# Side-chain swaps in an antibody Fv modelled against ribosome-binding factor A

The target was ribosome-binding factor A from Anaeromyxobacter.

Target sequence: MSTHSRPARVAEEFRHGLADVIARGLKDPRVTGFITVTGAKMSPDLKEVTAYVSIHAEDAERERTLEGLKAASTFLQREVARSLRLRHTPHLRFVYDESVARGDRIERLLKEAREKDSHGES

Starting Fv, numbered sequentially along each chain: VH: QVQLVQSGAEVKKPGASVKVSCKASGYISDSSLAHWVRQAPGQGLEWMGYIVPSTDLTKYHQNFKDRVTMTRDTSISTAYMELSRLRSDDTAVYYCARTRTDDPQNLSFAYWGQGTTVTVSS VL: DIVMSQSPSSLSASVGDRVTITCKSSQSLLYSIINKYLLAWYQQKPGKSPKLLIYWASYRESGVPDRFSGSGSGTDFTLTISSLQPEDFATYYCQQYDSGFTFGQGTKLEIK

Structure prediction before any mutation:
Amino acid sequence: MSTHSRPARVAEEFRHGLADVIARGLKDPRVTGFITVTGAKMSPDLKEVTAYVSIHAEDAERERTLEGLKAASTFLQREVARSLRLRHTPHLRFVYDESVARGDRIERLLKEAREKDSHGES
Amino acid sequence: QVQLVQSGAEVKKPGASVKVSCKASGYISDSSLAHWVRQAPGQGLEWMGYIVPSTDLTKYHQNFKDRVTMTRDTSISTAYMELSRLRSDDTAVYYCARTRTDDPQNLSFAYWGQGTTVTVSS
Amino acid sequence: DIVMSQSPSSLSASVGDRVTITCKSSQSLLYSIINKYLLAWYQQKPGKSPKLLIYWASYRESGVPDRFSGSGSGTDFTLTISSLQPEDFATYYCQQYDSGFTFGQGTKLEIK
């Protein structure tokens, strides 16, 4: 509960700092989708970080936004590490988080099912 | 070393179209923006728009959006600008310019083509 | 569009002079992530394409002589040539690359 490992605590700080930098806006015109940083994992030696992201956009916009994010990895790892005053800048990579999109689809299907159940009888 | 080589001078009649090419040699990323800038005789520089070669994403300045089309062929490292319904005041030198490859957040125009003179006269 | 205003439109100076060219933008060019300004300076010699001199308002492009320097903040920017050389005869343009990519109208520098 409050006994997070050091890599896990640094990963959460990195996730928060990364979300903040992305919210202030990248200048790459490919980055137009709404980006959520859903998690981060840090290697035990604090030299590698994986950031999990979800992008709310149509398929083509999502794909080019993800490309723009990946192209910005070196810039982002530097700026986040600087803001957190990390001794070493971890190598940042992005993984798309499918779970947000999957959850939205399930909720739409449930809403549609409820509407069908109440149709004609209510 | 990056070099941008543009197609040769063009003479056109009013109402025609012109298509200018810009071929990159040396290393340049498809994420580097390909800009087009024109300069009428004795006048300043006028930004026309860009294309992102990796995604085919374009942005055109309002003054040109109804008449300009920017395309690319990444297999030959070439960007194109086509201007239609030409008028005599479209007489200008047309430059291509590219942003740097190694810093996608730095959108200054690091590389320039030699320019293509387009003369529109009846 | 962000409007870019340069002054002067032209000037004459002698070799060895210190020259200052100013550029004003209609809004702040601050990029808050890196705390830098999205402004560039270009040199264009007659019959040639433009050449990048300065980016982020104050950073010199590789290969540009150190007599060229850029400064400024917010909406007010300057290009300084500390000791003018004969090869510096050119037109100079500022450019914002924050929103769109608009150029100032240019400053023609003539060397006497």

All structures were computed, and every change in binding described here is a prediction rather than a measurement.

## 1. Light-chain I34T and L38A

The calculation favored light-chain I34T with L38A over the starting design, and this mutant became the reference. In CDR-L1, I34 had rested against target F75 and E79, whereas threonine kept only F75. Alanine gave up most of the leucine's contact with target K27, but light-chain W56 now met that lysine. Heavy-chain P104 also reached target D28, whose backbone gained a hydrogen bond from heavy-chain Q105. The smaller side chains may together have let the target loop settle more closely.

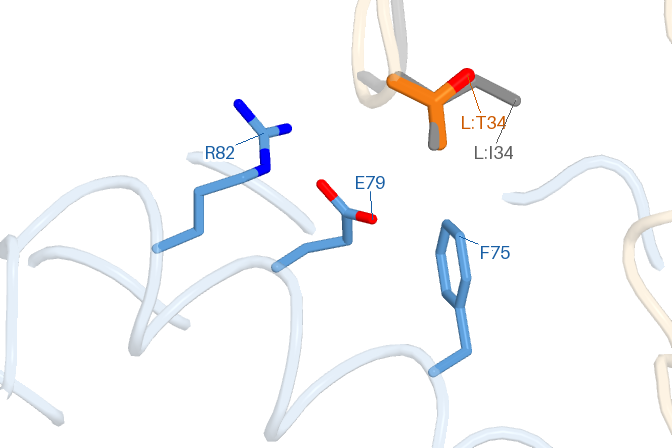
Light-chain I34T beside target F75, E79 and R82, with the old side chain gray, the new one orange and target residues blue. In every panel, a dashed line is a polar contact in that particular model; the description keeps to bonds found in a majority of the models.

## 2. Light-chain W56Q and Y97W

Light-chain W56Q with Y97W was disfavored. Glutamine in CDR-L2 lost the contact with target K27, which position 97 in CDR-L3 only grazed with either ring. Heavy-chain Q105 lost its bond to target D28, and light-chain Y31 left target F75. Tryptophan at 56 probably offered the lysine a broad surface that glutamine could not.

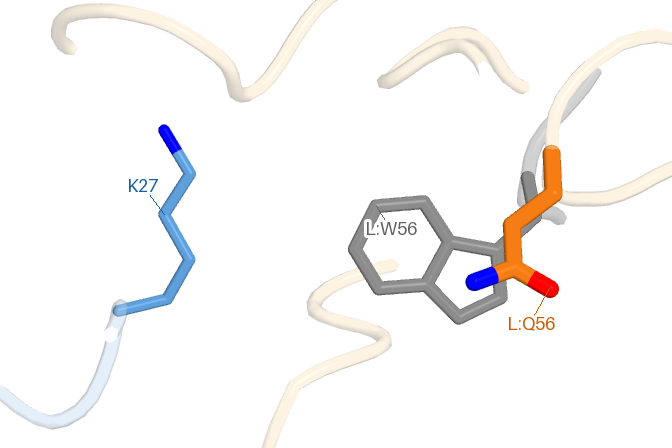
Light-chain W56Q with target K27.

## 3. Heavy-chain S31A and L107E, light-chain Y31L

Combining heavy-chain S31A and L107E with light-chain Y31L was strongly disfavored, and the complex could not be modelled reliably. In the reference, S31 had only brushed target R30, but L107 in CDR-H3 and Y31 in CDR-L1 both lay against target K27. The tyrosine also touched target F75 and hydrogen-bonded to the G25 backbone. Disrupted packing around the lysine was a plausible cause.

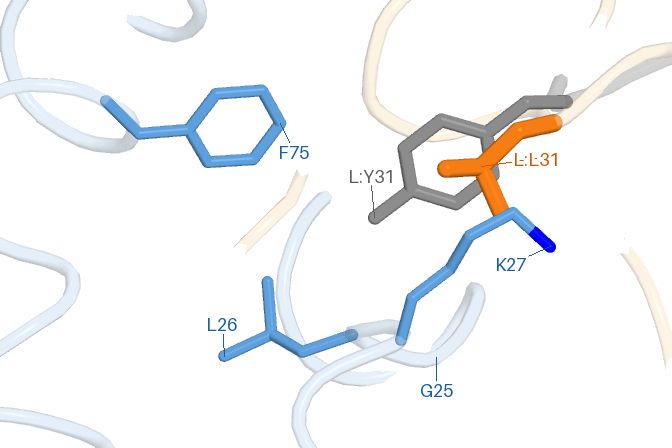
Light-chain Y31L laid onto the reference pose, with target G25, L26, K27 and F75.

## 4. Light-chain I33W and W56A

The calculation strongly disfavored light-chain I33W with W56A and found no dependable binding arrangement. I33 had sat among the target's helical residues V21, R24, F75 and E79, where tryptophan may have been too bulky. Alanine simultaneously removed the ring beside target K27, so either swap could have been responsible.

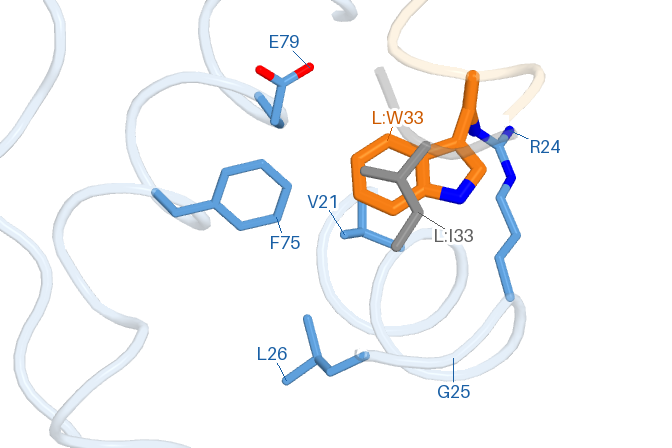
Light-chain I33W with target V21, R24, G25, L26, F75 and E79.

## 5. Heavy-chain Q105E, light-chain D98Y

Heavy-chain Q105E with light-chain D98Y was disfavored by a wide margin. Glutamate preserved the hydrogen bonds to the backbone of target K27 and D28, but placed a negative charge near that aspartate. Tyrosine in CDR-L3 kept a backbone hydrogen bond to target K27 while replacing the salt bridge with simple packing. Light-chain W56 lost the lysine, and light-chain Y31 its bond to target G25. Poorer charge matching may have contributed at both swapped positions.

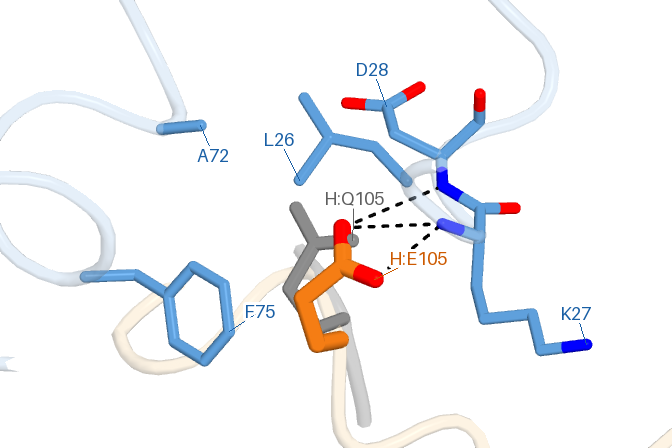
Heavy-chain Q105E with target L26, K27, D28, A72 and F75.

## 6. Heavy-chain L107D, light-chain Y97P

The mutant carrying heavy-chain L107D and light-chain Y97P was strongly disfavored, and its placement on the target was uncertain. As in mutant 3, an acid replaced the leucine beside target K27, suggesting that this position needed nonpolar contact more than an opposite charge. Y97 had scarcely reached the lysine, but proline might have distorted CDR-L3.

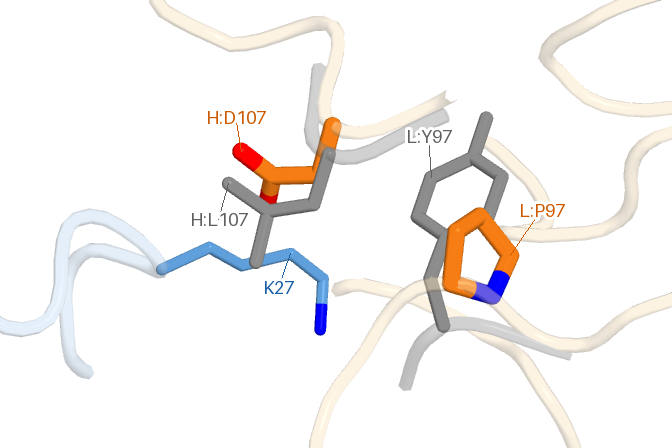
Heavy-chain L107D and light-chain Y97P laid onto the reference pose, with target K27.

## 7. Heavy-chain T55W, light-chain D98Q

Heavy-chain T55W with light-chain D98Q was neither favored nor disfavored, so the reference stood. Tryptophan in CDR-H2 kept the threonine's contacts with target R30 and R64, reached E63 and E67, and hydrogen-bonded to the latter. Glutamine exchanged the salt bridge to target K27 for a hydrogen bond. A gain may have offset a loss, or both swaps may have mattered little.

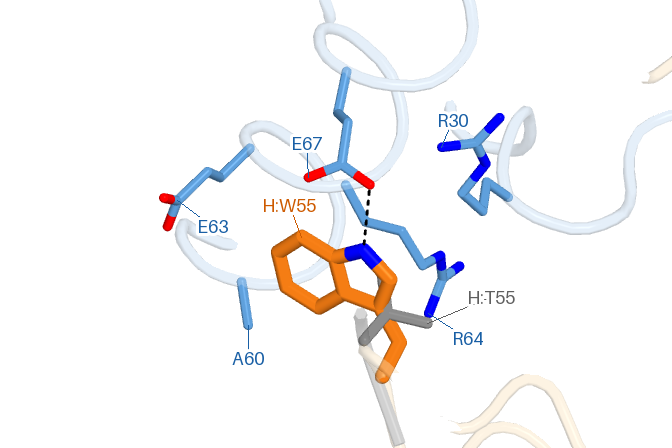
Heavy-chain T55W with target R30, A60, E63, R64 and E67.

## 8. Heavy-chain V52I, L57F and L107W

Together, heavy-chain V52I, L57F and L107W were disfavored. In CDR-H2, isoleucine stayed against target R30, while phenylalanine kept target R64 but traded P29 for T32. Tryptophan no longer lay along target K27 as leucine had, instead bonding to its backbone and covering D28, P29 and R30. Its heavy-chain neighbours rearranged, with Q105 losing target L26 and P104 moving from target D28 to F75. The added bulk seemed to displace useful contacts as it made new ones.

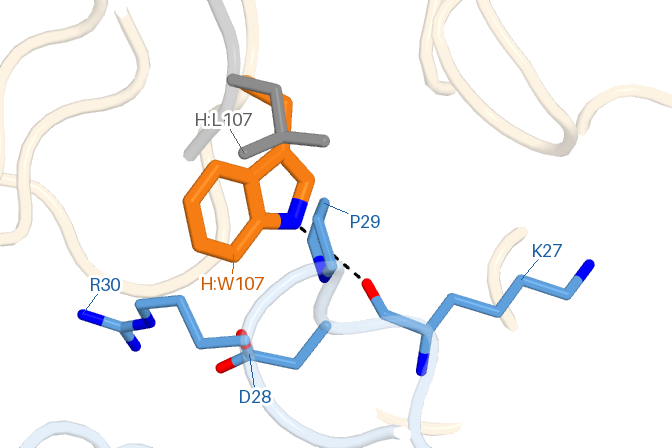
Heavy-chain L107W with target K27, D28, P29 and R30.

## 9. Heavy-chain Y50T, light-chain Y31K

Heavy-chain Y50T with light-chain Y31K was heavily disfavored, yielding no trustworthy model. Y50 in CDR-H2 had lain against target P29, and Y31 against target K27 and F75. Aromatic rings suit both proline and lysine, so either loss could have been costly, and the introduced lysine may also have repelled target K27.

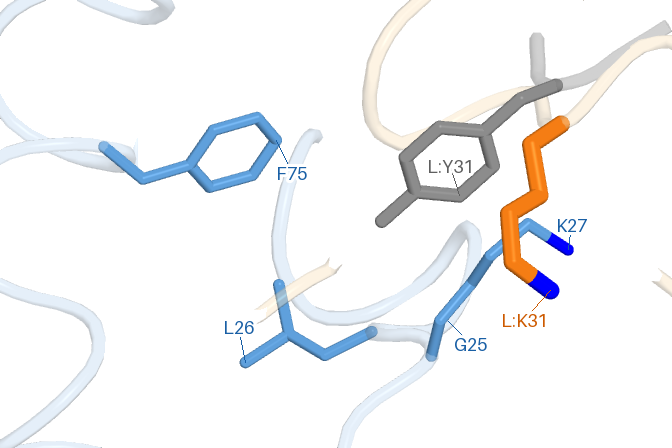
Light-chain Y31K laid onto the reference pose, with target G25, L26, K27 and F75.

## 10. Heavy-chain S31N, light-chain D98G

The calculation disfavored heavy-chain S31N with light-chain D98G. Asparagine in CDR-H1 turned a marginal contact with target R30 into packing and a hydrogen bond. Glycine retained the backbone bond to target K27 but lost the salt bridge, and heavy-chain L57 left target R64. These losses probably outweighed any gain at R30.

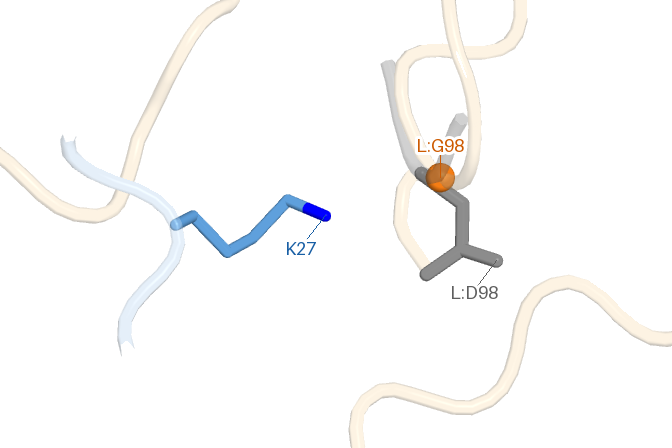
Light-chain D98G with target K27.

## 11. Light-chain Y31D and I33Q

Light-chain Y31D with I33Q was strongly disfavored, and no reliable complex emerged. Both original residues had touched target F75, with the tyrosine also covering K27 and the isoleucine V21. Polar replacements presumably matched this partly hydrophobic surface poorly.

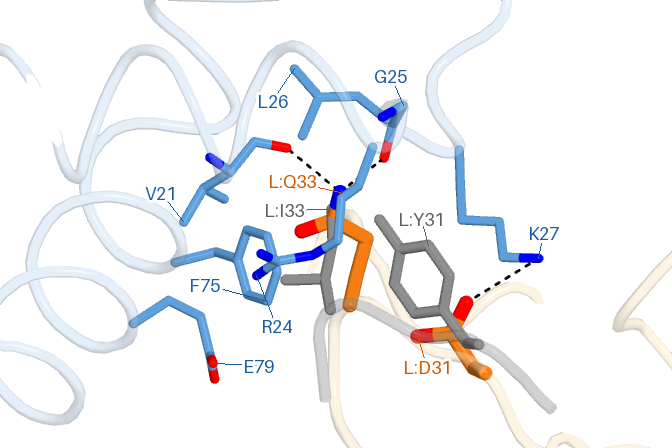
Light-chain I33Q and Y31D with target V21, R24, G25, L26, K27, F75 and E79.

## 12. Heavy-chain L33V and L107F

Pairing heavy-chain L33V with L107F was strongly disfavored and left the binding geometry unresolved. L33 in CDR-H1 had contacted target P29, and L107 target K27. Both replacements were hydrophobic, so shape appeared to matter. Valine may have been too short, while bulk at 107 was an incomplete explanation, since the larger tryptophan had still allowed a defined complex.

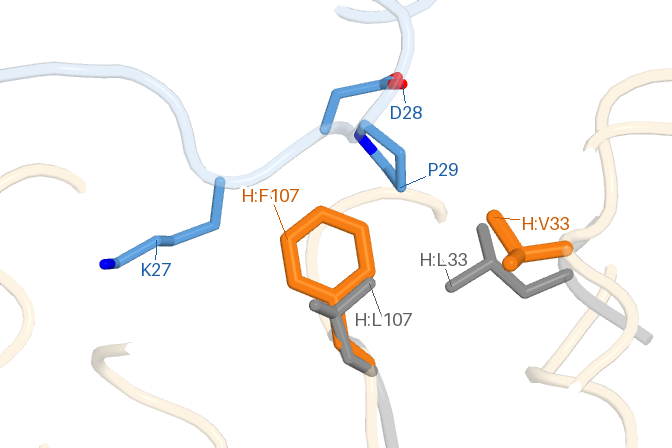
Heavy-chain L107F and L33V with target K27, D28 and P29.

## 13. Heavy-chain L33S, light-chain A38D

The calculation heavily disfavored heavy-chain L33S with light-chain A38D. Aspartate formed a salt bridge to target K27, which alanine had hardly reached, but light-chain W56 lost that lysine. Serine gave up target P29, although heavy-chain V52 now touched it. Heavy-chain Q105 also lost its bond to target D28, and light-chain Y31 its contact with target F75. The extra charge pair apparently could not compensate for the disturbed fit.

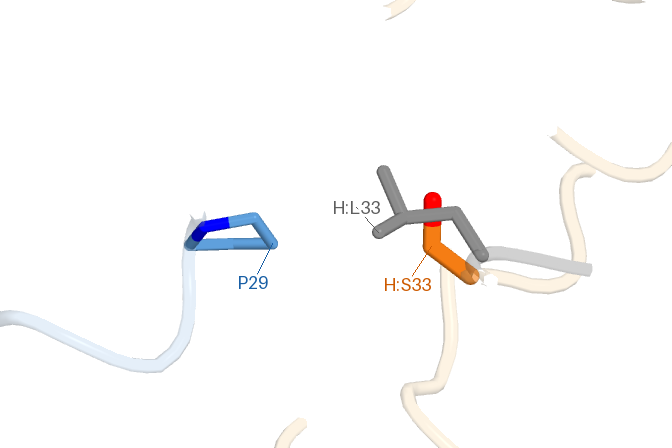
Heavy-chain L33S with target P29.

## 14. Heavy-chain R100M, light-chain S32R

Heavy-chain R100M with light-chain S32R was favored and replaced mutant 1 as the reference. Position 100 in CDR-H3 made no lasting target contact before or after, and arginine at 32 only skimmed target R24, as serine had. Elsewhere, heavy-chain S31 gained a hydrogen bond to target R30 and light-chain I33 reached target L26, while light-chain Y31 lost its bond to target G25. The swapped residues' own contacts did not explain the improvement.

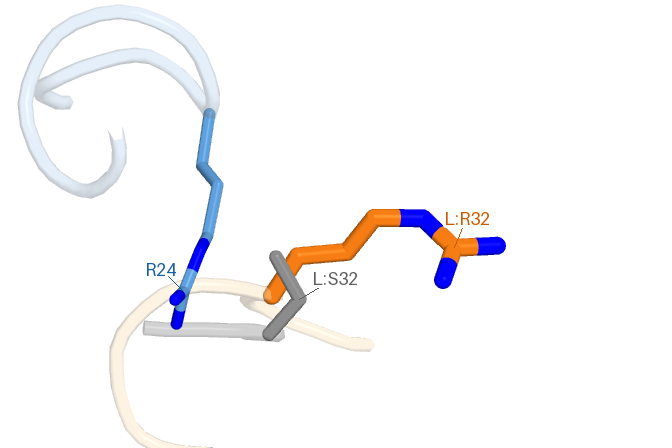
Light-chain S32R with target R24.

## 15. Heavy-chain T55V and P104Y, light-chain S99K

Heavy-chain T55V and P104Y with light-chain S99K were favored over mutant 14 and carried forward. Valine kept the threonine's contacts with target R30 and R64, and tyrosine kept the proline's with target D28 and A71. Position 99 in CDR-L3 still had no regular target partner, while light-chain R32 now lay against target R24. A less polar residue at 55 or a broader ring at 104 may have improved packing, but no swap was tested alone.

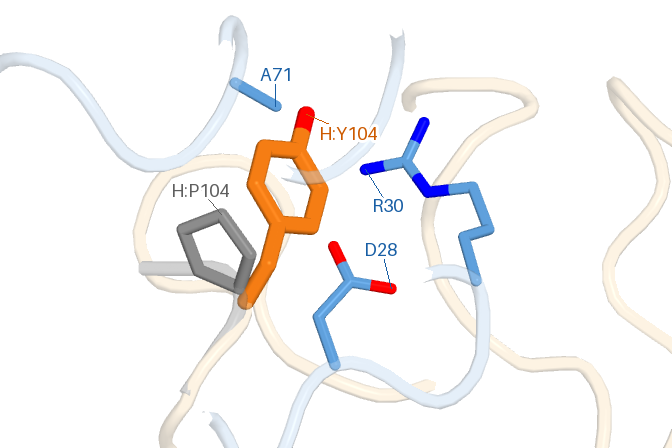
Heavy-chain P104Y with target D28, R30 and A71.

## The resulting design and the target's preferences

Mutant 15 was the best design, strongly favored over the start and with a confidently predicted interface. It carried heavy-chain T55V, R100M and P104Y and light-chain S32R, I34T, L38A and S99K.

Final Fv: VH: QVQLVQSGAEVKKPGASVKVSCKASGYISDSSLAHWVRQAPGQGLEWMGYIVPSVDLTKYHQNFKDRVTMTRDTSISTAYMELSRLRSDDTAVYYCARTMTDDYQNLSFAYWGQGTTVTVSS VL: DIVMSQSPSSLSASVGDRVTITCKSSQSLLYRITNKYALAWYQQKPGKSPKLLIYWASYRESGVPDRFSGSGSGTDFTLTISSLQPEDFATYYCQQYDKGFTFGQGTKLEIK

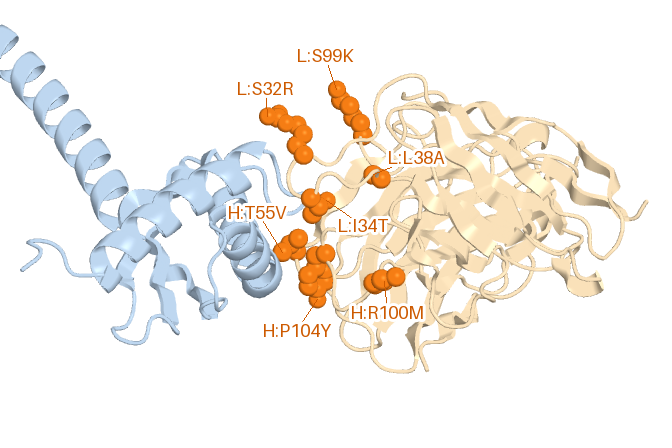
The whole final complex, with the target pale blue, the binder pale orange and side chains that differ from the start as orange spheres.

The predictions favored a binder fitted around the target loop from G25 to R30, although preferences at single positions remained inferences because swaps always came in groups. Target K27 was best served by aromatic rings at light-chain 31 and 56, leucine at heavy-chain 107 and a salt-bridging aspartate at light-chain 98, with a small, uncharged residue at light-chain 38. Neutral heavy-chain Q105 hydrogen-bonded to the loop backbone, and heavy-chain L33, Y50 and L57 supplied nonpolar surface for target P29. On the neighbouring helices, target V21 and F75 suited a medium-sized aliphatic residue at light-chain 33.

The calculation disfavored mutants that removed those rings, shortened heavy-chain L33, made light-chain 33 bulky or polar, or placed an aromatic residue at heavy-chain 107. Mutants with new acids at heavy-chain 105 or 107 or light-chain 38 also fared poorly, despite the nearby lysine. Overall, the predictions favored keeping the existing salt bridge within close-fitting nonpolar packing and making changes around that core.